Substitutions in a minibinder against an IS21 family transposase

The target was an IS21 family transposase from Bacillales, possibly a single domain of it.

Target sequence: MEVVKDSHAVDVHCLILSMPYSNRKAAVALPAENQECFLTGLKRLFEEIGGVPQQLRIDNLPAAVAKVRTTKEEAIYTDAFQQFVAHYGFQVQSCNPYSGNEKGSVENKVGYVRYNFLVPSPLMNDFESLNRRLASSLRDDMERIHYEKKVRIKDLVVEEQKHLLRLPEEDFPVFREELLKVNKYGEVTIDQTKILVPAGSRHGQVRAILKWDDMKIISRHGEILYEEKRPYMMTK

Starting minibinder: MDYTEEELERILERLRSNDDISPEELRAIYRALFFAYARVMRAYIETGGRIPEVRRLFQLYSEIKDVILEKLKEKGEPFDFN

Co-folded model of the target and the binder:
């Protein structure tokens, strides 16, 4: 997926939640597949449907899986994802790669979002506006008749919502934190992008606090050295 | 639940003085502190790092995380609370 704005191309990654009973869909467009985008996206999907599914099937989402050289084949999830799961209280199921019905459903949902809701190409610097339009379009889509149950999707959602877990009172804080070496030019590297840190040559290491849309660079003494909207790079 | 400076300093001292803390307990310590750390981080950021008491708490939490990560790494355990 690609977003075109001001002569710059930006990849758009859609996280799509499908509710099997109603066939309702919710989606969040994200600038990257990193962990902070993934967890922010899941949180927003739960907020959009007004609750938490009791079971969530995860289909090939690498951001949830720890990079472990282990022998056993059960999915090993990151500490952050496990804590997220515990906070929201849902049960995780891995997608069975040999289930044709489930695999076809996922592929169609990605195509549907691209053709019906992301045209014309959205502006890069306004993912919030893109997601507002996407949410509005998918809410309107609930006026359709369920292909099998022959009632409006939104009417099925009324019953479906009774089975959702309640959203926790405390919000889950989503961020990534890194200790970064500062090079001789006063730069740090975040996601393959060099960022010049003001007064960075005075520090050997700095701490980065990264949200899906925001970045702060902090000295080892606790001074905020740099703040910027999170730069998502185009491959050059 | 809030943690005092003294409580955090005690946790940090235990982490630094004891090389036999299991990976499971190291993870459990971080999980127990996670939401309090996030609240302190938010307060730290919102105040621009200018409130000394908040800055000190943020530094203690950050150091505890750094030590836990280092110890898990030494034990060959991945640790990803990003």

All structures and outcomes here were computed, and no affinity was measured.

Round 1. Q59L and K65R, both in the binder's third helix, were together predicted to be beneficial. Leu59 replaced a hydrogen bond to the backbone of target His221 with packing against His221 and Gly222. Arg65 kept lysine's salt bridge to target Glu177 and added a hydrogen bond to its backbone, although it remained a positive charge near target Arg207. Either change could have helped, and both entered the working design.

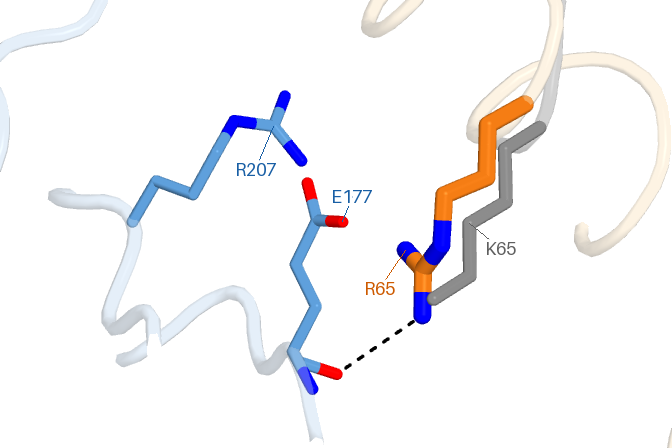
K65R beside target Glu177 and Arg207, with the old side chain gray, the new one orange and target residues blue. Each close-up shows one of several predicted models, with close polar atoms joined by dashes; the discussion ignores those that don't recur across predictions.

Round 2. A36S, Y44F and I45L, in the second helix, were also predicted to be beneficial. Phe44 gave up tyrosine's hydrogen bond to the target's Gly222 backbone but still lay against Ile218, Gly222 and Ile224, a largely nonpolar patch. Leu45 touched target Lys216 as isoleucine had, and position 36 made no lasting contact before or after. These contacts did not explain the gain. All three substitutions were carried forward.

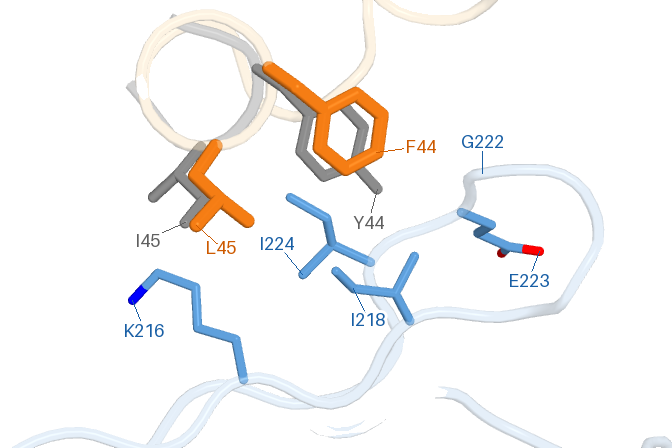
Y44F and I45L with target Lys216, Ile218, Gly222 and Ile224.

Round 3. F34L with L59T was predicted to be deleterious. In the second helix, Leu34 retained target Phe172, Pro173 and Phe175 but lost Gln83, while Thr59 left target His221 and only grazed Gly222. Both smaller side chains probably covered less surface, and neither was kept.

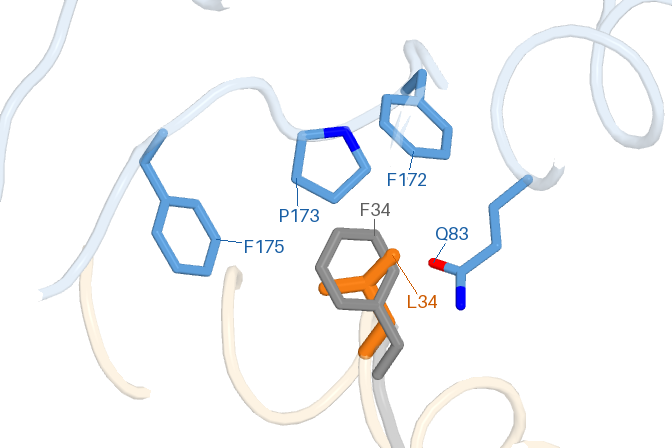
F34L with target Gln83, Phe172, Pro173 and Phe175.

Round 4. The second-helix pair Y37W and M41Q proved deleterious in the prediction and was dropped. Trp37 reached target Phe175 but lost tyrosine's hydrogen bond to Glu177. Gln41 bonded to that glutamate instead, while placing a polar amide where methionine had met the target's nonpolar Phe175 and Ile209. The salt bridge from binder Arg65 to Glu177 also disappeared.

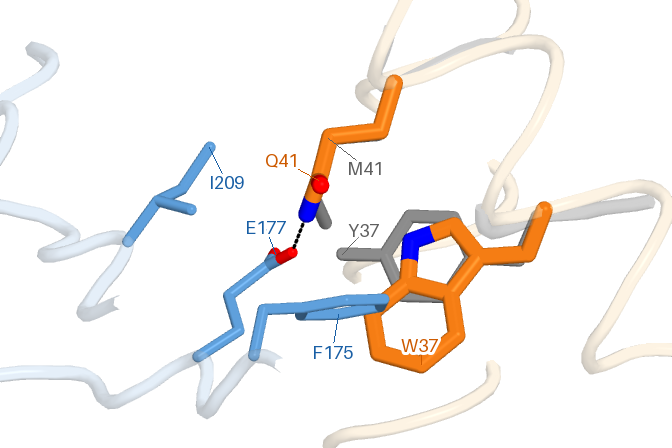
M41Q and Y37W with target Phe175, Glu177 and Ile209.

Round 5. F44T and L59I were predicted to be neutral, leaving the working design unchanged. Ile59 preserved the contact with target His221. Thr44 kept target Gly222 but lost Ile218 and Ile224; new packing of binder Leu45 against Ile218 may have compensated.

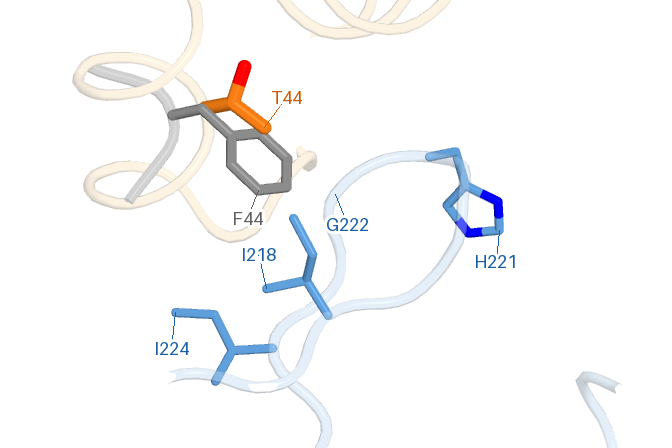
F44T with target Ile218, His221, Gly222 and Ile224.

Round 6. A deleterious outcome was predicted for M41L, L45P and F81L, which were discarded. Leu41 and Pro45 kept their predecessors' partners, but proline lacks the backbone hydrogen that sustains a helix and may have strained this one. In the binder's terminal loop, Leu81 stayed against target Asp79 and lost Gln83, gaining a hydrogen bond from its backbone to Gln35.

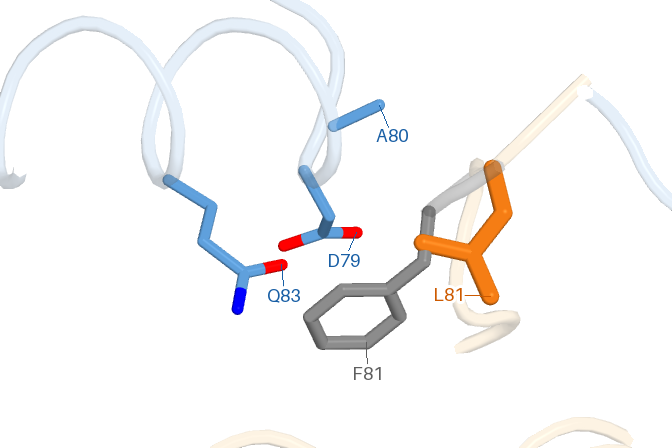
F81L with target Asp79, Ala80 and Gln83.

Round 7. R27Y, A38G and R39L, along the second helix, were predicted to be deleterious and were set aside. Tyr27 and Leu39 forfeited salt bridges to target Asp79 and Glu170, respectively, although Leu39 lay against Glu170 and Pro173. Gly38 only brushed target Pro173, where alanine had fitted, and may have loosened the helix. New salt bridges from binder Arg42 to target Glu170 and Asp171 apparently did not offset these losses.

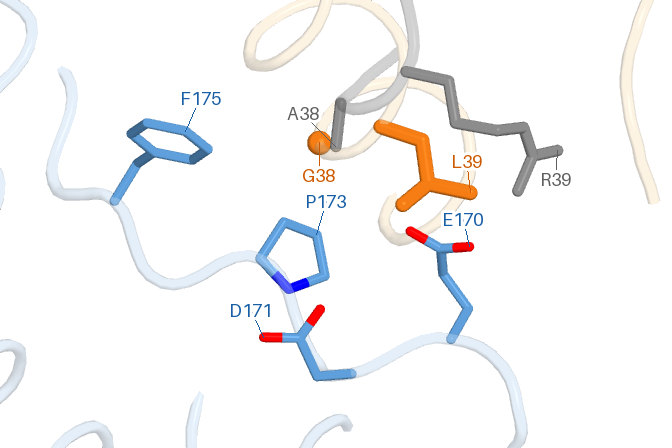
R39L and A38G with target Glu170, Asp171, Pro173 and Phe175.

Round 8. Combining Y37F with N82P was predicted to be deleterious, so the working design stood. Without its hydroxyl, Phe37 could not hydrogen-bond to target Glu177 and scarcely met it. Pro82, at the binder's end, kept target Phe175 and added Ala80 but lost the backbone hydrogen bond to Glu177. Weakening two links to one residue was a plausible cause.

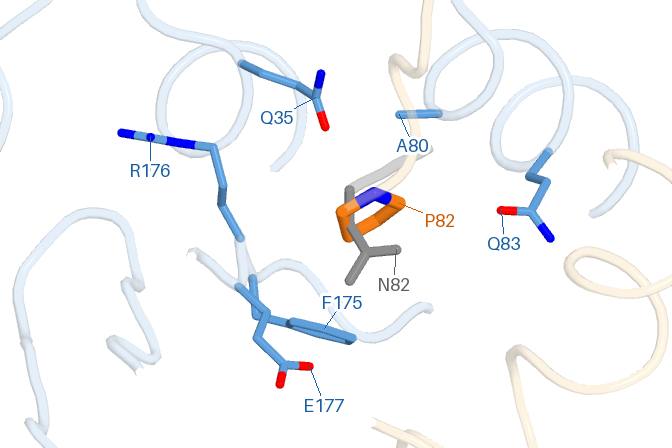
N82P with target Ala80, Phe175, Arg176 and Glu177.

Round 9. For L45F with F58Y, the prediction was neutral, and neither was adopted. Phe45 extended beyond target Lys216 to Ile209, Ile218 and Ile224, while Tyr58, in the third helix, stayed against Ile218. Binder Arg55 and Ser62 lost their contacts with target Gly222 and Arg207, perhaps cancelling the extra packing.

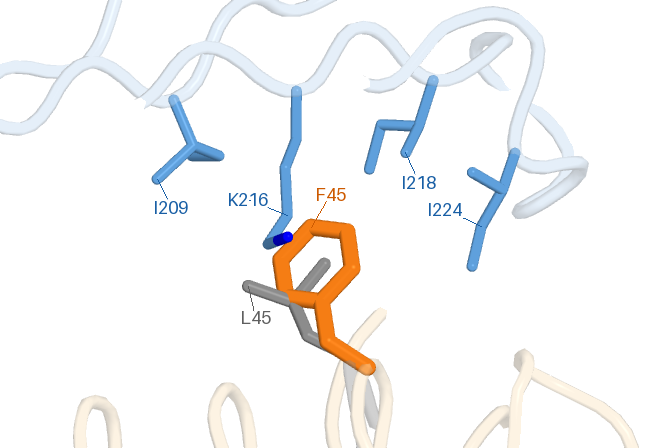
L45F with target Ile209, Lys216, Ile218 and Ile224.

Round 10. F35V, M41T and S62H were predicted to be strongly deleterious and were rejected. Phe35, in the second helix, had spanned target His87, Glu170, Phe172 and Pro173, whereas the short valine held none of them. Thr41 kept methionine's partners, and His62, still against target Arg207, added a hydrogen bond to Glu177. Losing the ring was the likeliest cause, though it was not tested alone.

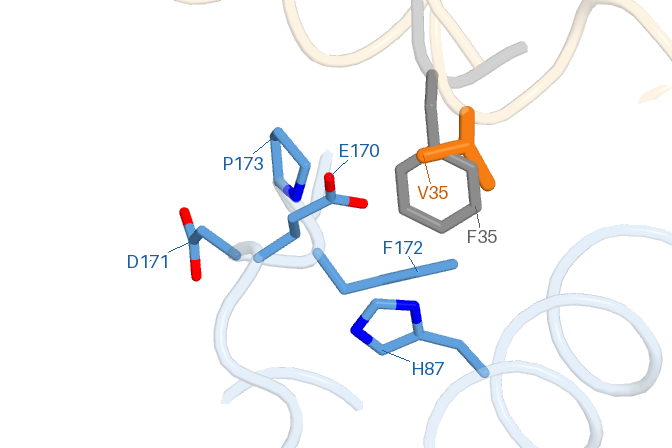
F35V with target His87, Glu170, Phe172 and Pro173.

Round 11. The set R39A, M41N and R55Y was strongly deleterious by prediction and went no further. The complex could not be modelled reliably, so its new contacts were unknown. The replaced residues had supplied a salt bridge to target Glu170 (Arg39), packing against Phe175 and Ile209 (Met41), and contact with Gly222 (Arg55).

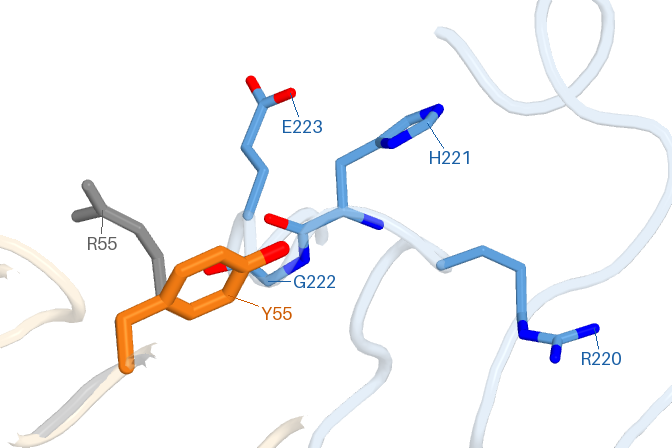
R55Y laid onto the earlier design's pose, with target Arg220, His221, Gly222 and Glu223.

Round 12. L45M, F58H and F81L were predicted to be strongly deleterious and were not retained. Met45 added target Ile209 and Ile218 to its Lys216 contact, but the more polar His58 hardly reached Ile218. Leu81 lost phenylalanine's packing against target Asp79 and Gln83. Since tyrosine had been tolerated at 58, that site may have needed a larger, less polar ring than histidine's.

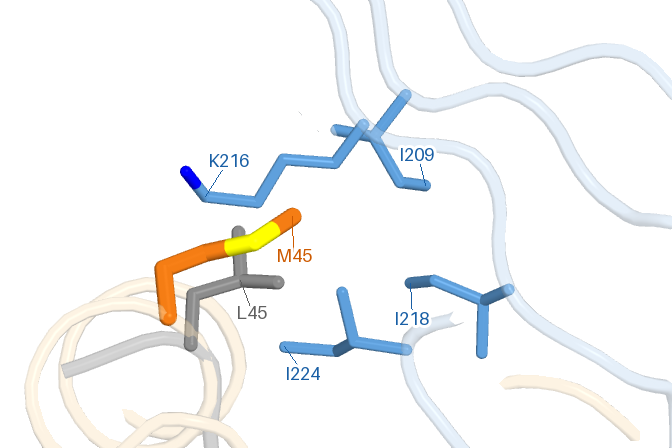
L45M with target Ile209, Lys216, Ile218 and Ile224.

Round 13. With F35L, M41Y and L59Q, the predicted effect was strongly deleterious, and the working design remained. Leu35 kept target Glu170 and Pro173 but lost His87 and Phe172. The bulkier Tyr41 held target Ile209 without Phe175, and Gln59 returned to hydrogen bonding with the His221 backbone. Thinner coverage of the target's two phenylalanines may have mattered most.

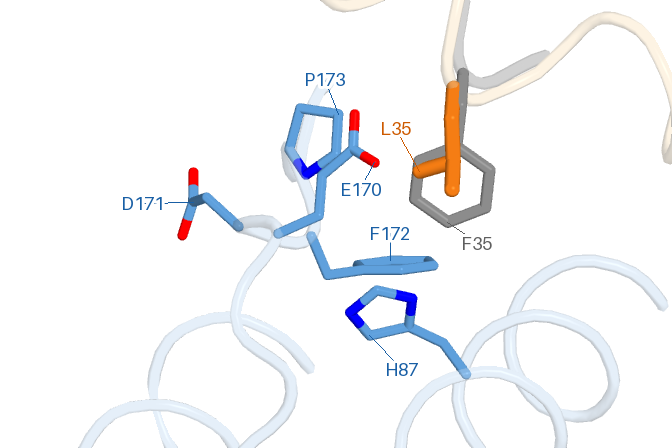
F35L with target His87, Glu170, Phe172 and Pro173.

Round 14. F34W and L59W were predicted to be deleterious and were dropped. Trp34 kept target Phe172, Pro173 and Phe175 and bonded to the Pro173 backbone but, like leucine, lost Gln83. Trp59 left target His221 and only skimmed Arg220. The larger rings seemed to fit less well.

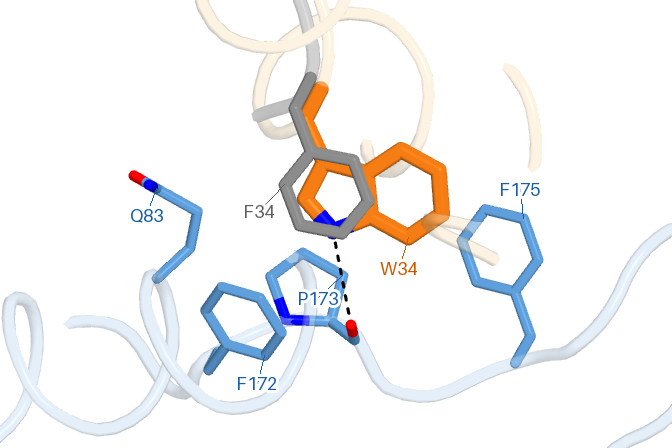
F34W with target Gln83, Phe172, Pro173 and Phe175.

Round 15. Pairing F44R with R65K gave a deleterious prediction, and neither was kept. Arg44 bonded to the target's His221 backbone but lost Ile218 and Ile224. Lys65 retained the salt bridge to target Glu177 without the backbone hydrogen bond. Because Thr44 had lost the same isoleucines in a neutral round, the added charge at 44 or the lost bond at 65 was a likelier explanation.

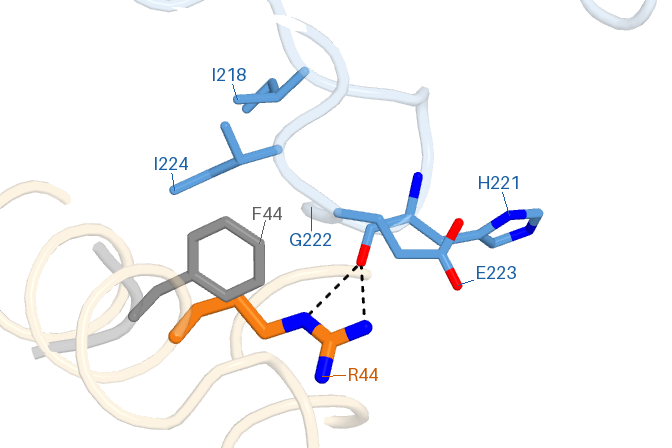
F44R with target Ile218, His221, Gly222 and Ile224.

Round 16. A38I, F44Y and L45K were predicted to be strongly deleterious and were discarded. Ile38 reached target Phe175 as well as Pro173, but its bulk may have shifted the helix, since binder Phe35 lost Pro173 and Met41 lost Ile209. Tyr44 regained its bond to target Gly222 and lost both isoleucines. Lys45 left target Lys216 and sat near Lys211, where repulsion was plausible.

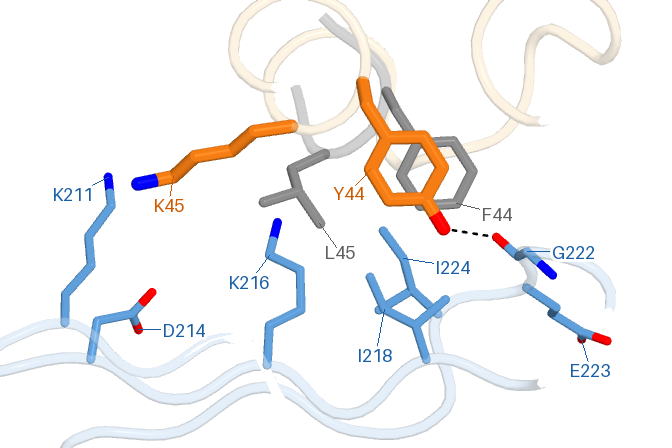
F44Y and L45K with target Lys211, Lys216, Ile218, Gly222 and Ile224.

Round 17. A strongly deleterious result was predicted for F34H, F35L and F44Y, which were not adopted. His34 bonded to the target's Pro173 backbone but lost Gln83, and Leu35 kept only His87 and Pro173. Tyr44 traded its packing for the bond to target Gly222. Tyrosine had been present at the start, so replacing the adjacent phenylalanines seemed the larger cost.

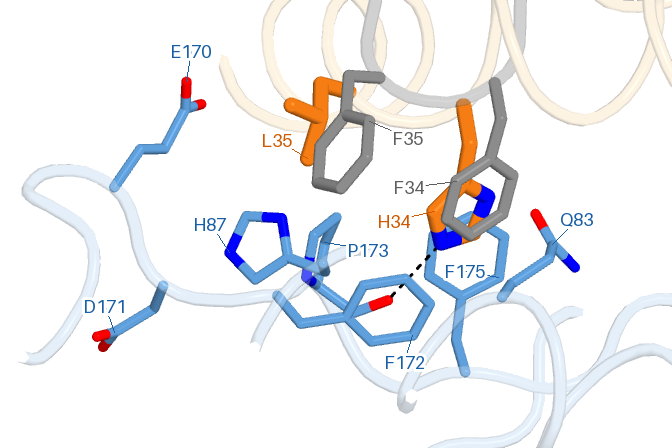
F34H and F35L with target Gln83, His87, Glu170, Phe172, Pro173 and Phe175.

The best design was the one from round 2, carrying A36S, Y44F, I45L, Q59L and K65R. It was predicted to be far better than the start, with a confidently modelled interface.

Final minibinder: MDYTEEELERILERLRSNDDISPEELRAIYRALFFSYARVMRAFLETGGRIPEVRRLFLLYSEIRDVILEKLKEKGEPFDFN

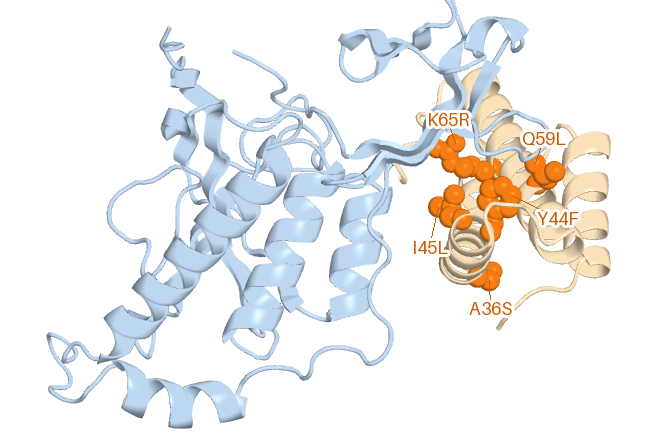
The final complex, with the target pale blue, the binder pale orange and side chains differing from the start as orange spheres.

Substitutions were always made in groups, so preferences at single positions remained inferences. The predictions favored a nonpolar core on the binder: Phe34 and Phe35 over the target surface around Gln83, His87, Phe172 and Pro173, a small Ala38 against Pro173, and Met41 against Phe175 and Ile209. Near target Lys216, Ile218 and His221, they allowed more variety, with phenylalanine or threonine at binder position 44, leucine or phenylalanine at 45, phenylalanine or tyrosine at 58, and leucine or isoleucine at 59.

Around this core, the favored design paired binder Arg27 and Arg31 with target Asp79, Arg39 with Glu170, and Asp66 with Arg207 and Arg220. Target Glu177 was held by the binder's Tyr37 hydroxyl, Arg65 side chain and Asn82 backbone, while binder Phe81 covered target Asp79 and Gln83. The predictions disfavored variants that replaced Phe34, Phe35, Met41 or Phe81, removed the Tyr37 hydroxyl, put positive charge at 44 or 45, or introduced glycine or proline into the second helix.